Client: The target is a DUF1488 domain-containing protein from Enterobacterales.

Target sequence: MNQAIQFPDREEWNVITRKVHFPVLINGMLAECTVSESLLHKRYSLNVEAISLFQDNRWDIEEEFEVLIKQDPDQESGTYSLPEDK

Starting nanobody: EVQLVESGGGLVQPGGSLRLSCAASGFDFRYVTFSWVRQAPGKGLEWVAVIRIILQETDYVDSVKGRFTISRDNAKKSLYLQMNSLRAEDTAVYYCARWYGGRDQRSVSGLKVRGQGTLVTVSS

This is the structural model for those sequences.
């Protein structure tokens, strides 16, 4: 795949949904990615803030989202999320 | 708690081989990118190799290409560095580290050095 998928360097913690939200550009079109606190804690560490875990592992997480987006680039909701592990 | 424990170092003659191991616990090993870094006597940290989670892509510093092989075994939660055709300049303390931060996988600035490392001495 060419440079059609880009992740801006911004993210935010949503205290209500308990997810990290971050944007993705797909062929210049804006969409949203989310990663839950529970997923981050289970994968990386129970005692670290979710936003810090995202920032520390962002590159690998972004690659996972690239795979997900390539499988369904026209997702109607405009939101991508990682499935629960295991 | 997150733990990385290196082992397998020792004294070896030039041209010899060693296999380093890194046992990991306290996180889901499958979803972490790992590197080996080394510190030669009186020198700073040098990045040696990296192994990614998706596609398990690997990369190496030029001085070890063709001689060293990084690998991982997710079932054993272990990272390995097979070192062949060892040279005196490979003498160093070797550390495994979880990679985090930016996209420059050849940089030590985005690495955590954990544990005490394992000493490799290559001496004729």
């Amino acid at each position: 795949m060419n440079q059609a998928i880009q992740f801006p360097d911004r993210e935010e913690w949503n205290v209500i949904t308990r997810k990290v939200h971050f944007p993705v550009l797909i062929n210049g079109m804006l969409a949203e990615c989310t990663v839950s606190e529970s997923l981050l804690h289970k994968r990386y560490s129970l005692n670290v803030e979710a936003i810090s875990l995202f920032q520390d592992n962002r590159w690998d997480i972004e690659e996972e989202f690239e795979v997900l987006i390539k499988q369904d680039p026209d997702q109607e909701s405009g939101t991508y999320s990682l499935p629960e592990d295991k | 708690e997150v733990q990385l424990v290196e082992s397998g170092g020792g004294l070896v003659q030039p041209g010899g081989s060693l296999r380093l191991s890194c046992a990991a616990s306290g996180f889901d090993f499958r979803y972490v990118t790992f590197s080996w870094v080394r510190q030669a006597p009186g020198k700073g940290l040098e990045w040696v190799a990296v192994i990614r989670i998706i596609l398990q892509e690997t990369d190496y510093v030029d001085s070890v290409k063709g001689r060293f092989t990084i690998s991982r075994d997710n079932a054993k939660k272990s990272l390995y560095l097979q070192m062949n055709s060892l040279r005196a300049e490979d003498t160093a303390v070797y550390y495994c580290a979880r990679w985090y931060g930016g996209r420059d996988q050849r940089s030590v600035s985005g690495l955590k050095v954990r544990g005490q490392g394992t000493l490799v001495t290559v001496s004729s």

All structures and binding outcomes here are computational estimates, and none has been measured.

What happens with the first candidate, R52E/I53L/I54Y in CDR2?

Consultant: Computed binding goes down sharply. The binder's R52 starts out against target W59, forming salt bridges with D60 and E63, while its I53 and I54 cover target D60, E63, E64 and V67. The candidate has no reliable pose. Glutamate among those acids is probably repelled, though the replacements are not separated here.

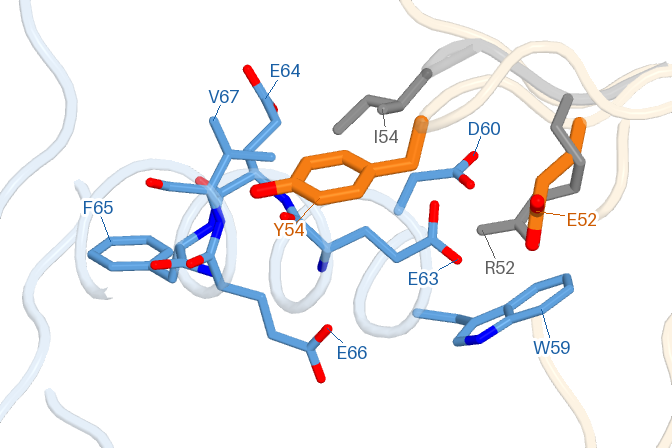
R52E and I54Y laid onto the earlier pose near target W59, D60, E63, E64 and V67, with old side chains gray, new ones orange and target residues blue. Only one of the repeated predictions is pictured each time, with dashes for its possible hydrogen bonds; the description keeps to bonds found in a majority of the models.

Client: What about R52Y alone?

Consultant: It is predicted to bind far more weakly, and its placement is uncertain. Tyrosine could in principle lie against target W59, but it cannot form salt bridges with D60 and E63, which suggests that arginine's charge matters.

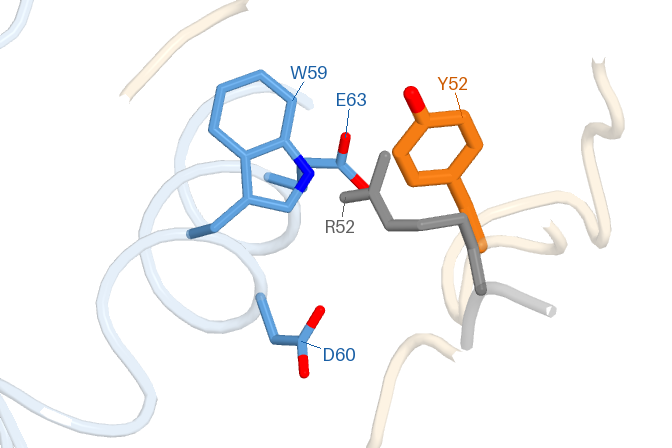
R52Y beside target W59, D60 and E63.

Client: And Y100G, in CDR3?

Consultant: Computed binding is about the same. The tyrosine rests on target D56 and glycine only grazes it, so the ring appears to add little. The starting nanobody remains the best design so far.

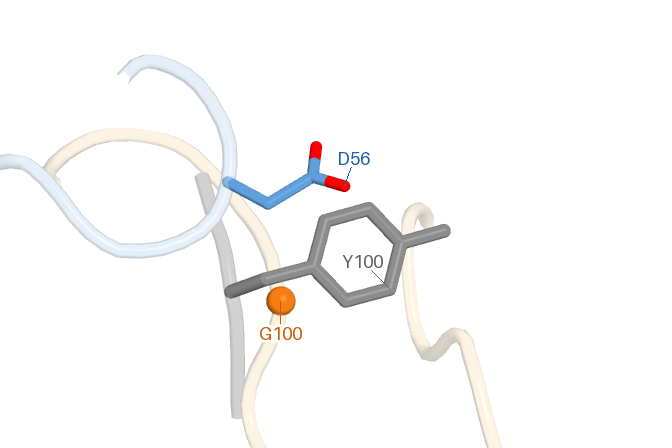
Y100G beside target D56.

Client: How does Y31L/I53A/Y100G fare, with a replacement in each CDR?

Consultant: It is predicted to destabilize the complex greatly. In the starting binder, Y31 lies against target R43 and hydrogen-bonds to D85, while I53 meets target D60. Leucine cannot make that hydrogen bond, but without a dependable pose, no single replacement can be blamed.

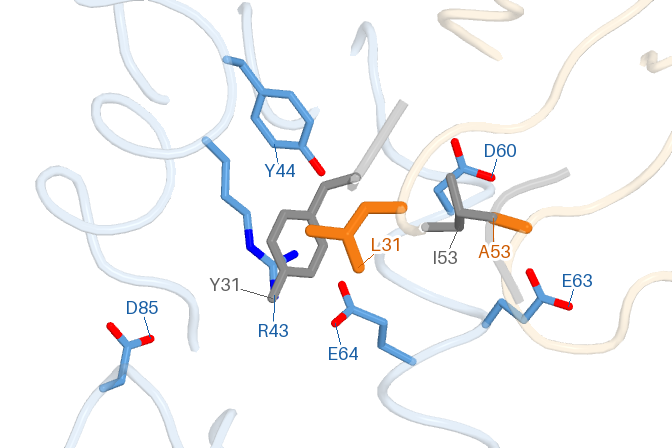
Y31L and I53A with target R43, Y44, D60, E63, E64 and D85.

Client: What does T33A do in CDR1?

Consultant: It is predicted to impair binding. The binder's T33 hydrogen-bonds to target D60, and alanine lacks the necessary hydroxyl. That is a plausible cause, although the new contacts cannot be modelled reliably.

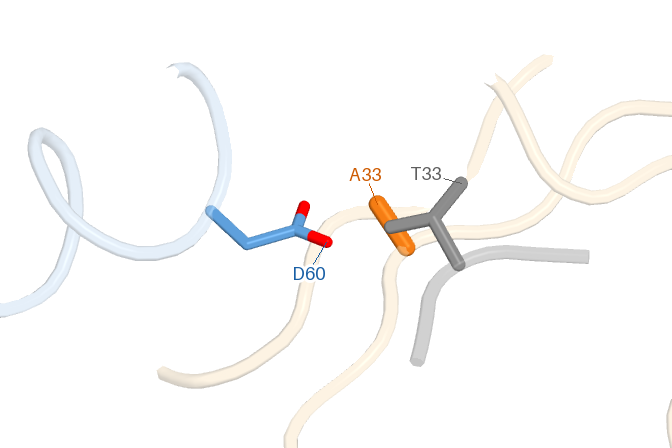
T33A beside target D60.

Client: And R103Y, in CDR3?

Consultant: Computed binding goes down, and no clear pose emerges. The arginine lies along target W59 and pairs with E62. Tyrosine offers bulk without charge, so the missing salt bridge is a likely cost.

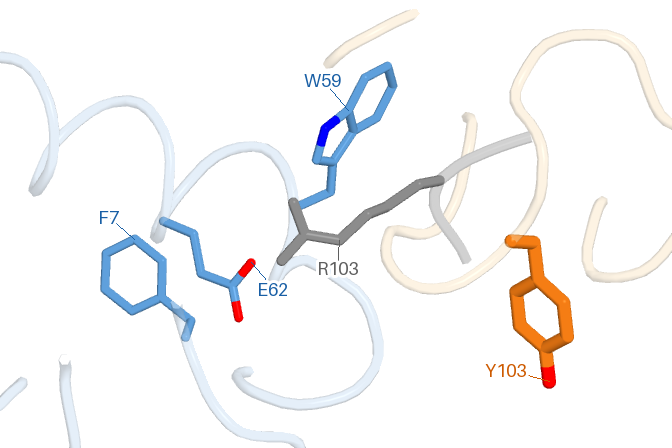
R103Y laid onto the earlier pose near target F7, W59 and E62.

Client: What about R98M, in the same loop?

Consultant: Predicted binding hardly moves. The binder's R98 only brushes target Y44, and methionine finds no lasting contact, so there seems little to lose at this stage. R98 stays.

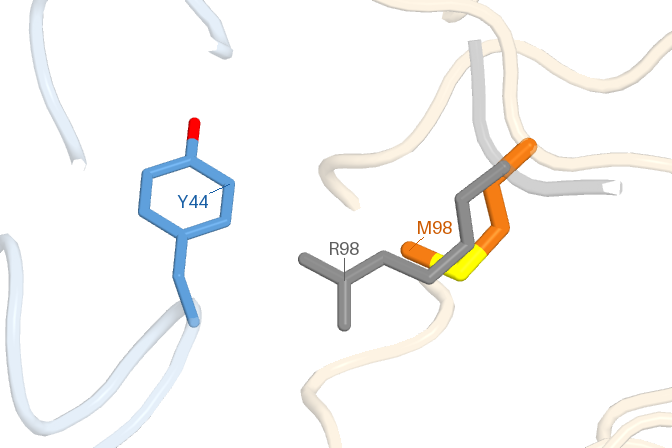
R98M near target Y44.

Client: How does G101E, also in CDR3, turn out?

Consultant: This candidate is predicted to bind more weakly. The glycine forms a backbone-to-backbone hydrogen bond with target D56. Glutamate's position is unresolved, but a side chain could crowd that close approach, and this one brings negative charge toward an acid.

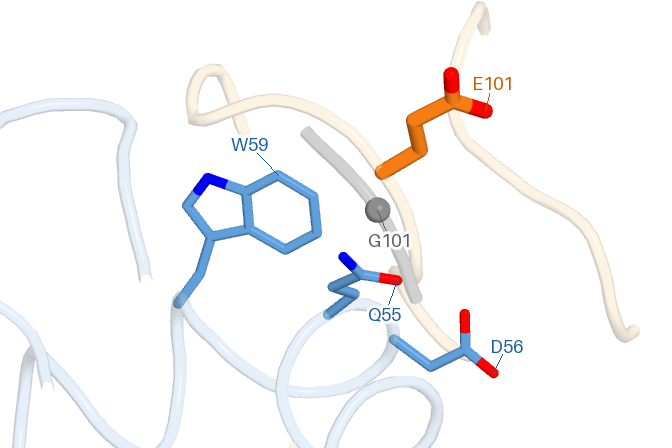
G101E with target Q55, D56 and W59.

Client: And R52Q/G101R/R103G together?

Consultant: They are predicted to destabilize the complex, leaving no trustworthy pose. The binder gives up the arginines that pair with target D60, E62 and E63, along with the glycine beside D56. A new arginine at 101 apparently cannot compensate, though the individual effects are unknown.

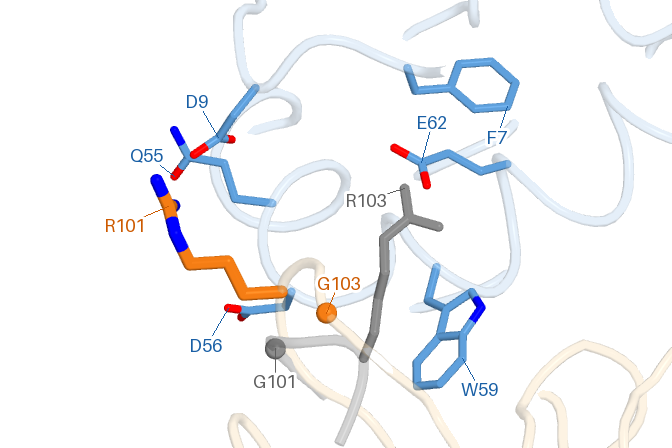
G101R and R103G with target F7, D9, Q55, D56, W59 and E62.

Client: What happens with W99R, in CDR3?

Consultant: Computed binding goes up, making this the best design so far. Arginine rests on target W59 just as tryptophan does. Elsewhere, binder R98 gains a hydrogen bond to target N57, and binder V32 loses contact with target Y44. Keeping the packing while adding positive charge may suit this acidic surface.

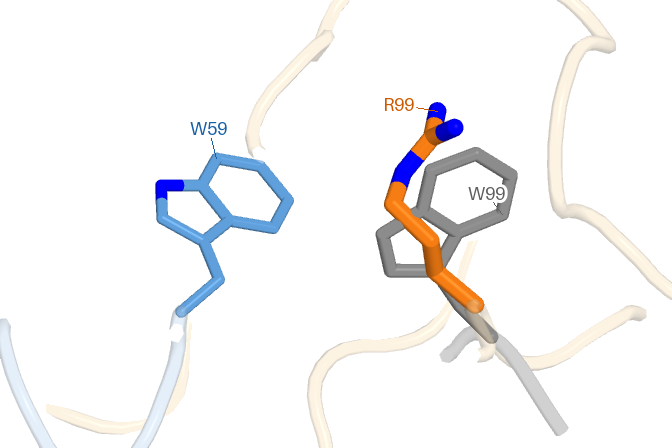
W99R beside target W59.

Client: With R99 carried forward, what does I53A do in CDR2?

Consultant: It is predicted to bind far more tightly and becomes the best design so far. Isoleucine touches target D60 and E64, whereas alanine keeps only D60. Binder L55 now reaches target E63 and V67, while binder I54 leaves V67 and Y31 stops resting on target D85. The smaller side chain may let the loop settle against the helix. That casts suspicion on Y31L in the earlier combination, although that candidate also lacks R99.

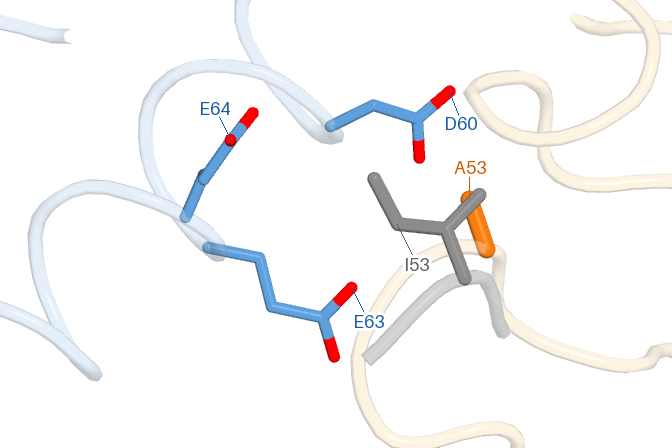
I53A with target D60, E63 and E64.

Client: Building on that, what about nearby L55M?

Consultant: Computed binding is essentially unchanged. Methionine covers target E63 and V67 as leucine does, and an added backbone hydrogen bond to E63 brings no evident benefit. L55 stays.

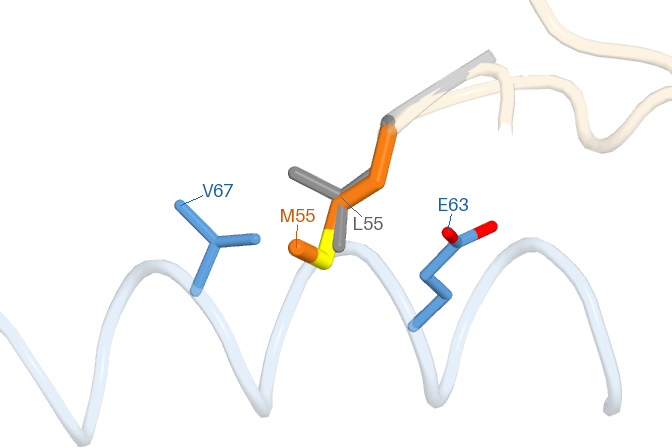
L55M beside target E63 and V67.

Client: And R103K, in CDR3?

Consultant: It is predicted to impair binding. In the best design so far, R103 forms salt bridges with target D9 and E62 and hydrogen-bonds to the backbone of F7. Lysine keeps E62 and the packing against W59 but loses D9 and F7. Charge alone seems insufficient, perhaps because arginine's broad, branched tip can reach several partners at once.

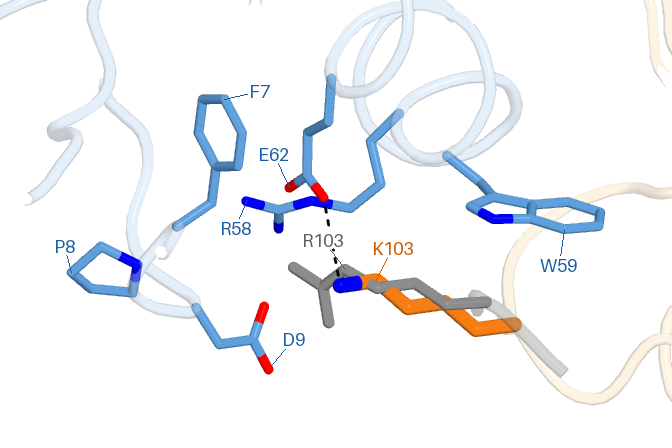
R103K with target F7, P8, D9, R58, W59 and E62.

Client: What about G102S, next door?

Consultant: Computed binding goes down. Glycine only skims target R58 and W59, and serine skims W59. Binder A53 loses its contact with target D60, while binder Y31 regains target D85. These contacts do not clearly explain the result.

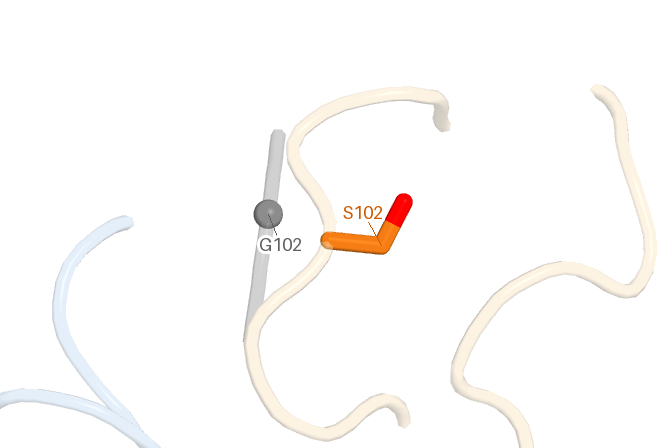
G102S, with no target residue close enough to be drawn.

Client: How does T33S/Q105P/V108I fare, across CDR1 and CDR3?

Consultant: It is predicted to stabilize the complex and is now the best design so far. Serine keeps threonine's hydrogen bonding to target D60 and also touches W59. Proline lies against W59 as glutamine does, and binder position 108 makes no consistent contact either way. Binder V50 also reaches W59, although binder R52 loses its salt bridge to D60. Fuller packing around W59 may help, but the credit belongs to the whole set.

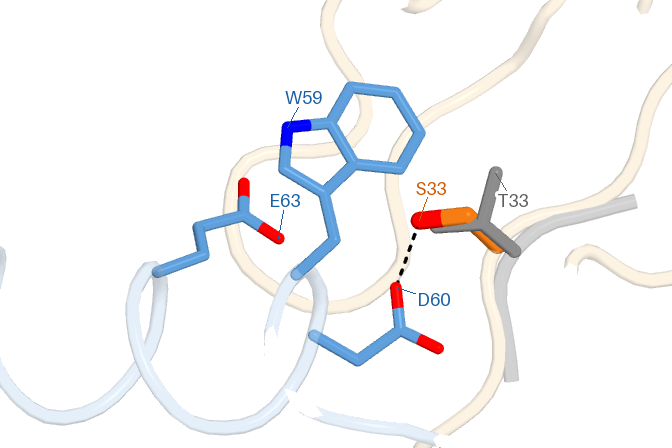
T33S with target W59, D60 and E63.

Client: From there, what about F27I/R52F/R99H, spanning all the CDRs?

Consultant: Computed binding goes down steeply, with no credible pose. Binder F27 is barely in reach of target R43 and Y44, whereas R99 and R52 both lie against target W59, and R52 pairs with target E63. Losing R52 is a likely cause, given R52Y, but the other replacements may contribute.

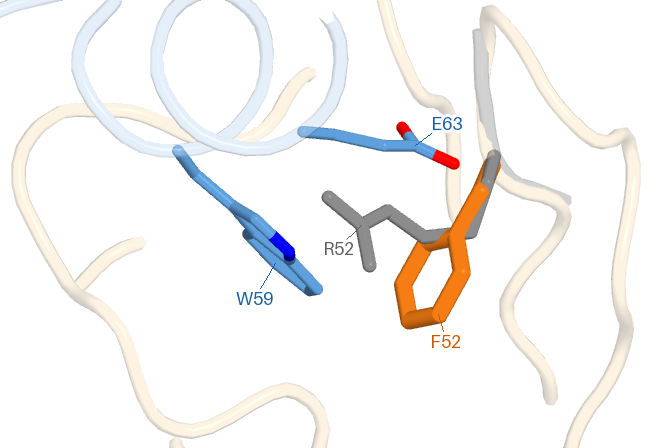
R52F beside target W59 and E63.

Client: And S33G, in CDR1?

Consultant: Predicted binding holds about level, so S33 stays. Glycine gives up the contact with target W59 and the side-chain hydrogen bond to D60, but keeps the backbone one. The hydroxyl therefore looks dispensable here, and its loss may not fully explain T33A, which comes from a different background.

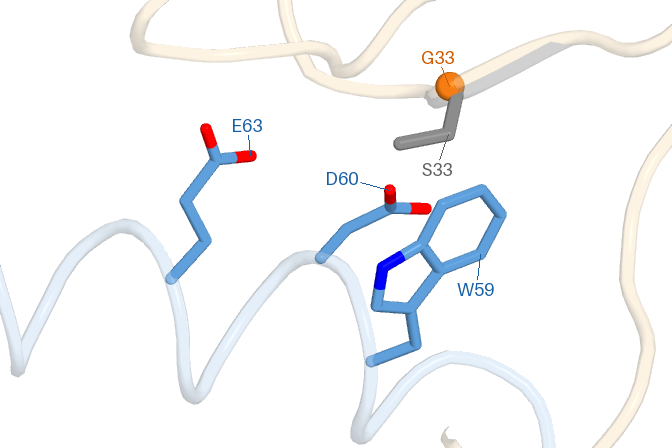
S33G with target W59, D60 and E63.

Client: Which design ranks highest overall?

Consultant: The one carrying T33S/I53A/W99R/Q105P/V108I, which is predicted to bind far more tightly than the start.

Its sequence: EVQLVESGGGLVQPGGSLRLSCAASGFDFRYVSFSWVRQAPGKGLEWVAVIRAILQETDYVDSVKGRFTISRDNAKKSLYLQMNSLRAEDTAVYYCARRYGGRDPRSISGLKVRGQGTLVTVSS

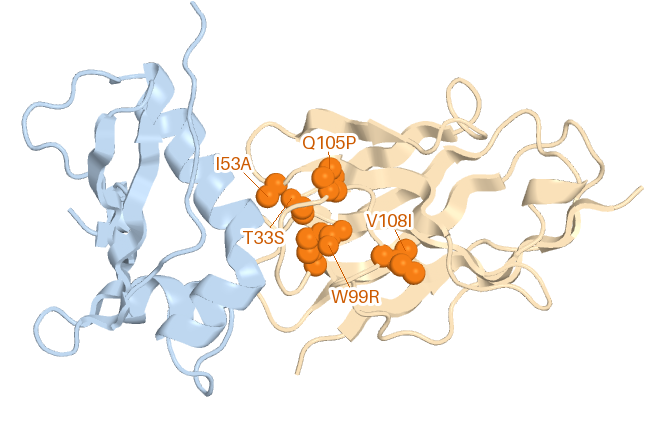
The whole final complex, with the target pale blue, the binder pale orange and side chains that differ from the start as orange spheres.

Client: So what does this target want from a binder?

Consultant: The predictions favor arginines around the target's W59 and its acidic neighbors. Binder R52 pairs with target E63, R103 reaches target D9, E62 and the backbone of F7 and P8, and R99 joins them against W59.

They also favor small binder residues where the backbone comes close: alanine at 53, serine or glycine at 33 beside target D60, and glycine at 101 beside target D56. Leucine or methionine at binder position 55 covers target V67, while the ring of binder Y100 appears optional.

They argue against replacing R52, exchanging R103 even for lysine, adding side chains at G101 or G102, and pointing acidic residues at this already acidic surface.